# Fitting a helical minibinder to isopentenyl-diphosphate Delta-isomerase

The surface in question belongs to isopentenyl-diphosphate Delta-isomerase from Cellulomonas. It combines strands bearing valines and a methionine with neighbouring helices, and charged residues line its edges. A 68-residue minibinder covers it, mostly with the first of two helices.

Target sequence: MAETDLVELVDEQGTPTGQTQVGAAHRAPGLLHRAFSVVVVDDAGRMLLQQRADAKLRFPGLWTNACCGHPAPGADLAASAARRVREELGVDLVDAHEVGTFRYRALDAGSGHVETEYDHVVVGRLAGGLVPDPAEVGATRWVTAEEAHALVDAGVTTPWFVDVLRVVAPRATAGAVDAV

Starting binder: MMTAKERRKLIYELFFLEIELVWVLRELEREEKKGGEDSPEYIAFLKAEIERLEERIREVEERLERNR

A model of the two together, with the target as the first chain:
Amino acid sequence: MAETDLVELVDEQGTPTGQTQVGAAHRAPGLLHRAFSVVVVDDAGRMLLQQRADAKLRFPGLWTNACCGHPAPGADLAASAARRVREELGVDLVDAHEVGTFRYRALDAGSGHVETEYDHVVVGRLAGGLVPDPAEVGATRWVTAEEAHALVDAGVTTPWFVDVLRVVAPRATAGAVDAV
Amino acid sequence: MMTAKERRKLIYELFFLEIELVWVLRELEREEKKGGEDSPEYIAFLKAEIERLEERIREVEERLERNR
């Protein structure tokens, strides 16, 4: 995504409130805007992770889900996710569907920028082999659930990755935890 | 007679269940380190959830194995 591309501004419920440029939305203190995080699972039940390239402006070198991005204002979420996967990973994303949302705010100490996002988690599979763009992606890895959690514990993932995991794995019978 | 699409849905479900099981196991461990005296109903809830998740995981694994 170019820093001059548009993103959709939203309220805390995800209702559109306007638009601005990517760069403007990420300058401190941050503007709440629509985003997506793509989770890819293969036929062996492993999740694809990417390590963000060292050249990335925000959160370089950290591990995260398959792909992240911002839909253009009013754009279809699944189509936007597929376009970004093709850009970063050189492959088609198929059977993409949204499984939930979360909000987060995170400071990138290196840039001084703030991510403040209403993030849609999209799950899908790849139709073909990876051809990562080295300007965006430093490495890829297929991980088990245990390995994904271990990377979070090691402190080497993006700030939002733990939230992505929580969205894809809601409690199985989804009751509120009843704290005594 | 599992279709490829049905198999993919079970693979996704298994991955989601495994992620949740890890969360609940870690939450139980944290609560038990507190001695368990503060939240006995919560500990009982977590243990019941682990049992339910493990049973569902077994069911899904069995379906995937039967229909490889």

All structures and outcomes here are model predictions, and none has been checked by experiment. Each trial modifies the incumbent, the best design so far. Changes always refer to the binder.

## Where the first helix meets the target's helices

Problem: What does V22L/W23L/Y42R do? On the first helix, Val22 touches target Glu146 and His149, and Trp23 touches His149, Val162 and Arg166. Tyr42, on the second, rests against target Val177.

Solution: The variant is predicted to bind better and becomes the incumbent. The binder shifts: Leu22 adds target Ala145, Leu23 trades Val162 for Ala172, and Arg42 has no lasting partner. The leucines may fit the target's helices more comfortably, though no change is tested alone.

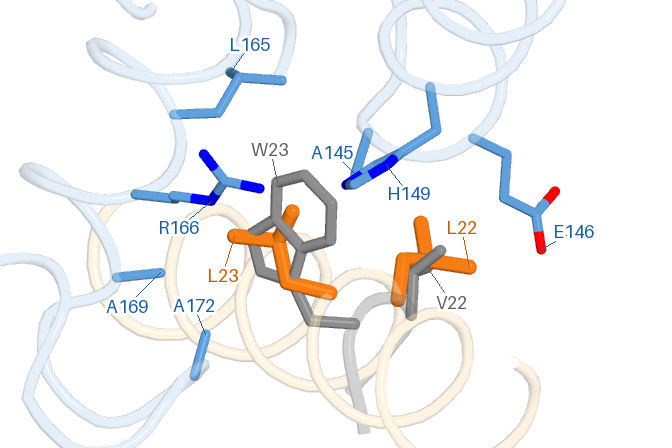
W23L and V22L near target Ala145, Glu146, His149 and Arg166, with old side chains gray, new ones orange and target residues blue. Only one of the repeated predictions is pictured each time, with dashes for its possible hydrogen bonds; the text follows the consensus of the predictions, so the two can differ.

## The strand face and its margins

Problem: How does Y12Q/E49N fare? Binder Tyr12 packs against target Val41 and hydrogen-bonds to its backbone, while Glu49 grazes target Arg171.

Solution: The modelled interaction gets stronger, and both changes stay. Gln12 keeps the packing without the hydrogen bond, and Asn49 still only grazes Arg171. These contacts do not explain the gain.

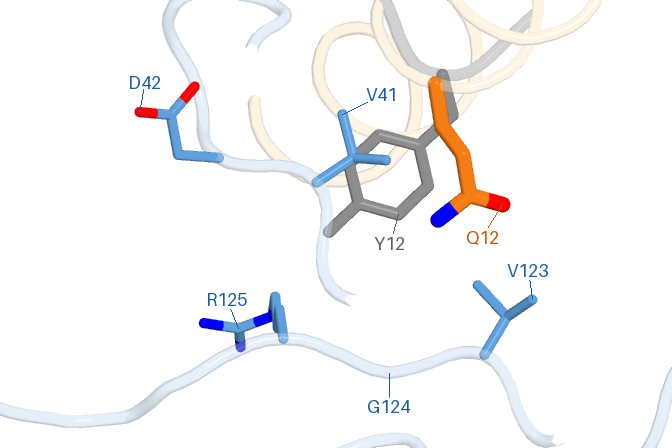
Y12Q beside target Val41, Val123 and Arg125.

Problem: What follows from F16L/R52K? Binder Phe16 sits among target Val39, Val41, Val123 and Val168. Arg52, on the second helix, has no regular contact.

Solution: The pair is predicted to weaken binding sharply and is dropped. The binder can no longer be placed reliably. Since Arg52 to lysine preserves the charge, the likelier cause is that leucine cannot fill the valine cluster as the aromatic ring does.

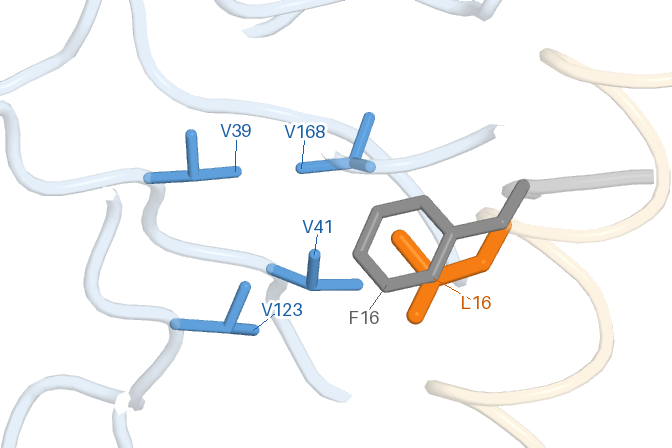
F16L among target Val39, Val41, Val123 and Val168.

Problem: What about K9N/V24T/R56E? Of these binder residues, only Val24 steadily touches the target, at Ala172.

Solution: This design is predicted to bind better and takes over. None of the new side chains holds a contact, although binder Leu23 now reaches target Leu165. Shedding positive charge may help near the target's arginines, but that is only an inference.

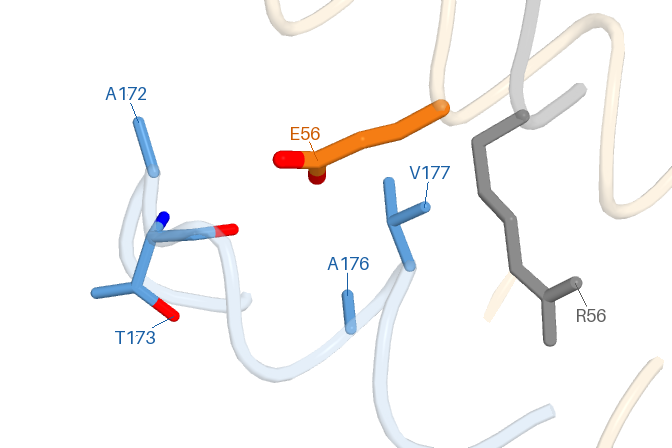
R56E near target Ala172, Thr173, Ala176 and Val177.

Problem: What happens with Q12R/E20M/R63H? Binder Gln12 lies on target Val41 and Glu20 on Ala169, while Arg63 has no settled partner.

Solution: The modelled interaction gets much weaker, so the incumbent stands. No trustworthy pose emerges. Arginine at 12 could be repelled by nearby target Arg125, and methionine at 20 removes an acid near Arg171. Either might be responsible.

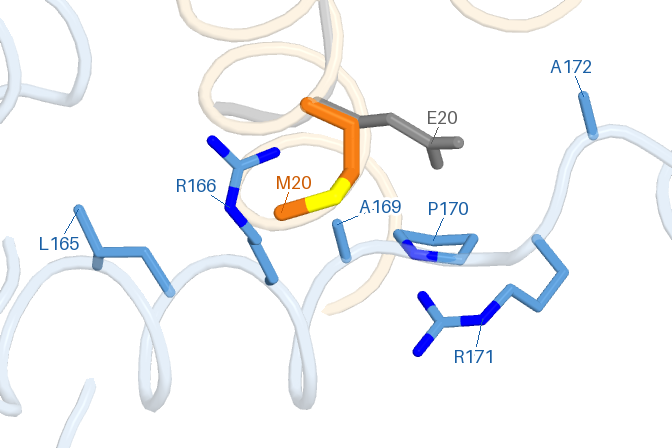
E20M laid onto the incumbent's pose, near target Ala169, Pro170 and Arg171.

## The loops at either end of the site

Problem: What does I11Q do by itself? Binder Ile11 leans on Asp43, in a target loop.

Solution: It is predicted to weaken binding and is set aside. Gln11 touches Asp43, Ala44 and Gly45, and salt bridges appear from binder Arg8 to Asp43 and from binder Glu20 to target Arg171. Extra contacts need not help: a polar amide may pay more for leaving water than isoleucine does.

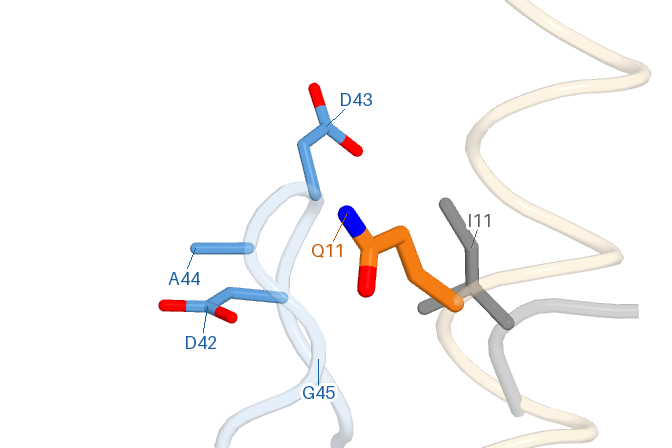
I11Q against target Asp42, Asp43, Ala44 and Gly45.

Problem: Where does F16M/E20D/R52N lead? Binder Phe16 occupies the valine cluster, Glu20 touches target Ala169, and Arg52 brushes Ala172 and Thr173.

Solution: The variant is predicted to bind worse and is not kept. In a shifted pose, Met16 retains only Val168, and Asn52 skims target Arg171. Asp20 forms a salt bridge with Arg171 and hydrogen bonds to the backbone there and at Ala172. Those gains probably fail to offset the lost ring.

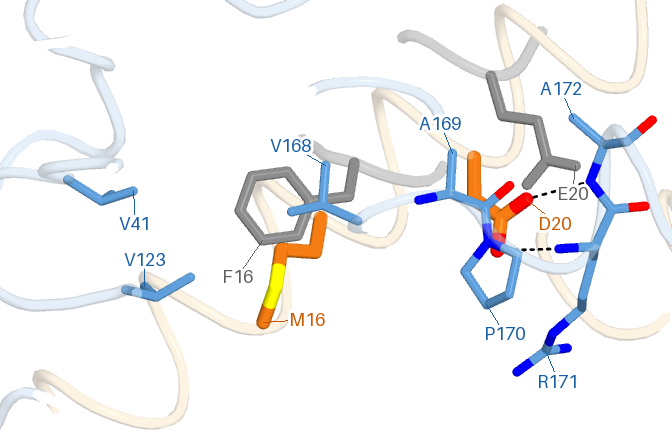
E20D and F16M with target Val41, Val123, Val168 and Arg171.

## The second helix and the charged rim

Problem: Does L53I matter? Binder Leu53, on the second helix, makes no consistent target contact.

Solution: This lone change is predicted to strengthen binding and is carried forward. Ile53 has no consistent contact here either, so the interface offers no explanation. Its branching might alter how the binder's helices pack together.

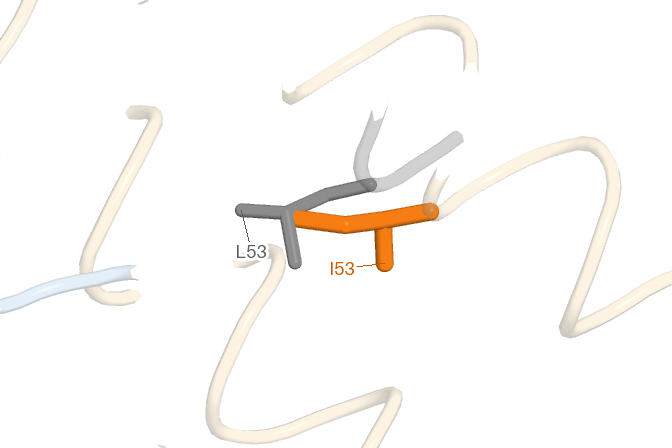
L53I, with no target residue close enough to draw.

Problem: What comes of K5E/R26S/R52E? Binder Lys5 has no stable partner. Arg26 packs on target His149 and pairs with Asp153, while Arg52 sits near the like-charged target Arg171.

Solution: The modelled interaction gets stronger, giving a new incumbent. Glu5 remains unengaged, Ser26 hydrogen-bonds to His149, and Glu52 forms a salt bridge with Arg171. Turning repulsion into attraction at 52 plausibly helps, though the three changes cannot be separated.

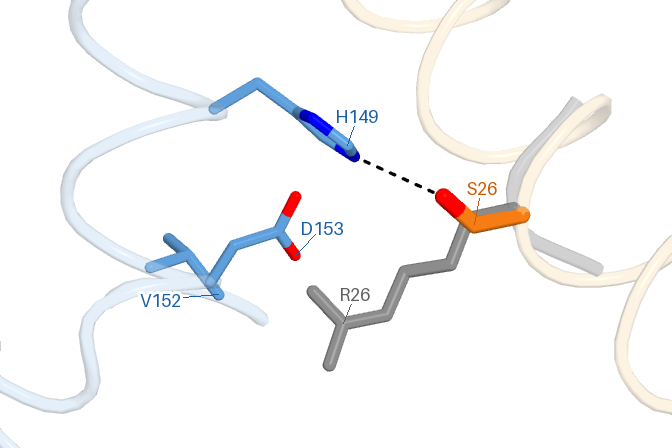
R26S beside target His149, Val152 and Asp153.

Problem: What is the effect of E32I/G36A/V60I? These binder residues lie in the first helix, the connecting loop and the second helix, none in steady contact with the target.

Solution: Predicted binding is essentially unchanged, and the incumbent remains. The replacements also stay off the target, which probably explains the indifference. A like-charge approach between binder Arg30 and target Arg166 disappears without evident benefit.

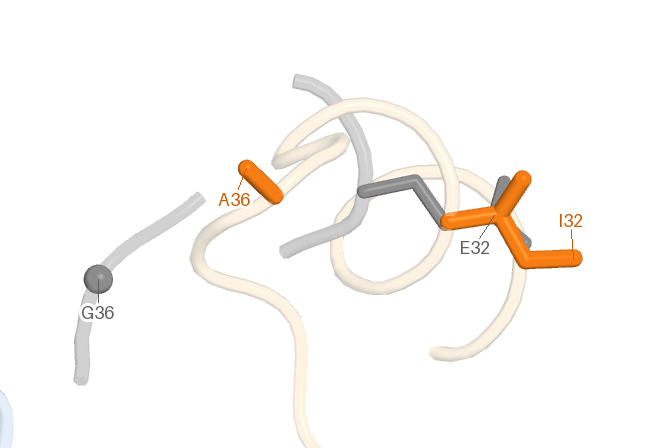
E32I and G36A, with no target residue within drawing range.

## Around the target's Asp43 and Arg171

Problem: How does I11N/E52G/E56Y turn out? Binder Ile11 rests on target Asp43, and by now both Glu52 and Glu56 form salt bridges with Arg171.

Solution: The combination is predicted to bind worse and is discarded. Asn11 hydrogen-bonds to the Asp43 backbone and touches Ala44, but Gly52 and Tyr56 let go of the target. The lost bridges, another amide at 11 and a helix-loosening glycine could all contribute.

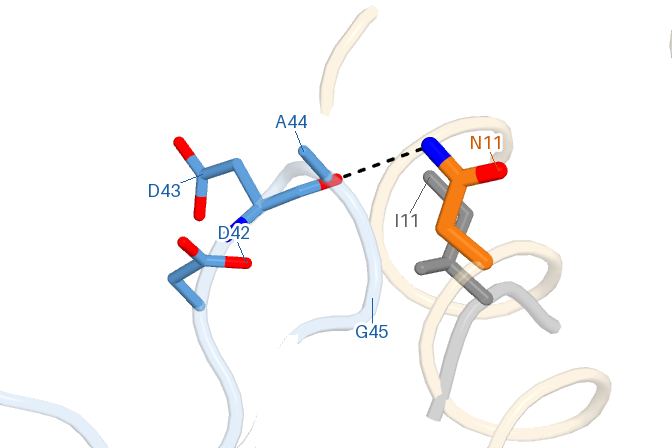
I11N beside target Asp43, Ala44 and Gly45.

Problem: What does E20D/N49D/R63I bring? Binder Glu20 packs on target Ala169 and Arg171, forming a salt bridge with the latter. Asn49 grazes Arg171, and Arg63 is unengaged.

Solution: The modelled interaction stays about level, so nothing is adopted. Asp20 swaps the bridge for hydrogen bonds to the backbone of Arg171 and Ala172, Asp49 packs on Arg171, and Ile63 stays unengaged. Either acid seems acceptable at 20, which casts further suspicion on F16M in the earlier trial with E20D.

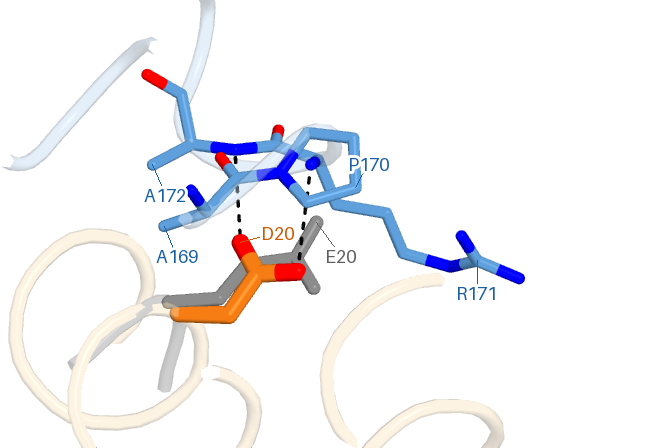
E20D near target Ala169, Arg171 and Ala172.

## Along the first helix and its partners

Problem: What results from L22F/E56Y? Binder Leu22 touches target Ala145, Glu146 and His149, and Glu56 pairs with Arg171.

Solution: These changes are predicted to weaken binding greatly and are rejected. Phe22 keeps the same neighbours, but the pose moves, Tyr56 has no firm contact, and binder Glu20 also loses its bridge to Arg171. The bulky ring may displace the helix, compounding the loss of an acid.

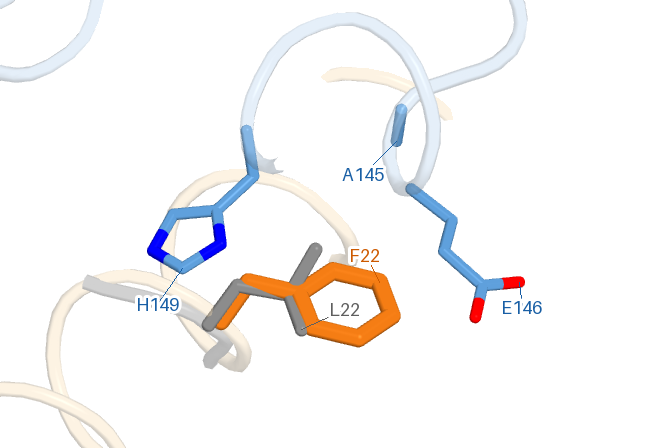
L22F against target Ala145, Glu146 and His149.

Problem: What happens under Q12K/I53K? Binder Gln12 touches target Val41, and in the current incumbent Ile53 packs against Arg171.

Solution: The variant is predicted to bind far worse and goes no further. Its position on the target is too uncertain to read contacts from. Each lysine would bring positive charge near a target arginine, Arg125 or Arg171, so repulsion is a reasonable guess.

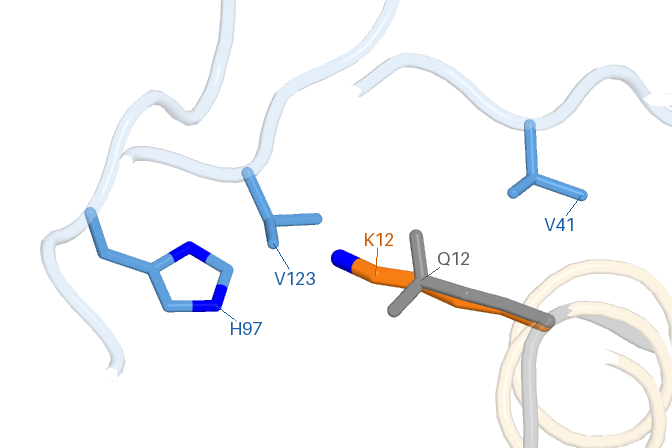
Q12K laid onto the incumbent's pose, near target Val41, His97 and Val123.

Problem: How does R8H/F15M/L17F play out? Binder Arg8 lies against target Asp43 and the like-charged Arg125. Phe15 contacts Val41, Arg46, Met47, Thr144 and Ala145, while Leu17 has no lasting contact.

Solution: The modelled interaction gets far weaker, and the incumbent is retained. No dependable pose is found. Losing the broadly packed Phe15 ring is the leading suspect, though the other changes may share the blame.

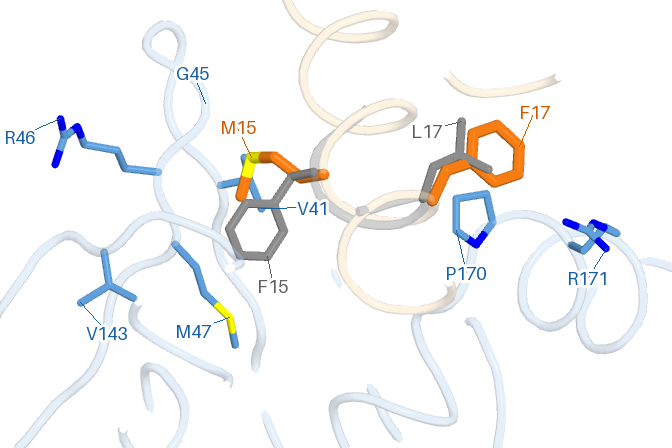
F15M and L17F laid onto the incumbent's pose, with target Val41, Arg46, Met47 and Arg171.

## The whole interface

The best design is the incumbent established by K5E/R26S/R52E, which also carries V22L/W23L/Y42R, Y12Q/E49N, K9N/V24T/R56E and L53I. It is predicted to bind far better than the start, with a confidently modelled interface.

Final binder: MMTAEERRNLIQELFFLEIELLLTLSELEREEKKGGEDSPERIAFLKANIEEIEEEIREVEERLERNR

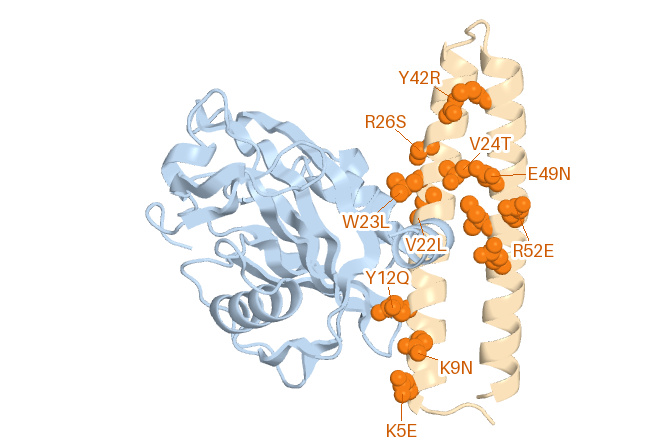
The final complex, with the target pale blue, the binder pale orange and side chains that differ from the start as orange spheres.

What does this target want? Most changes come in groups, so individual assignments are tentative. The predictions favor a hydrophobic core on the binder's first helix: Phe15 against target Val41 and Met47, Phe16 in the valine cluster, and Ile19, Leu22 and Leu23 against the target's helices. At the edges, they favor isoleucine at 11, neutral glutamine at 12, and a serine at 26 that can hydrogen-bond to target His149. Around target Arg171, they favor acids at binder positions 20, 52 and 56, with isoleucine at 53.

The same predictions argue against replacing either phenylalanine with a slimmer side chain, putting an amide at 11, placing an aromatic ring at 22, adding positive charge at 12 or 53, or stripping away the acids that face Arg171.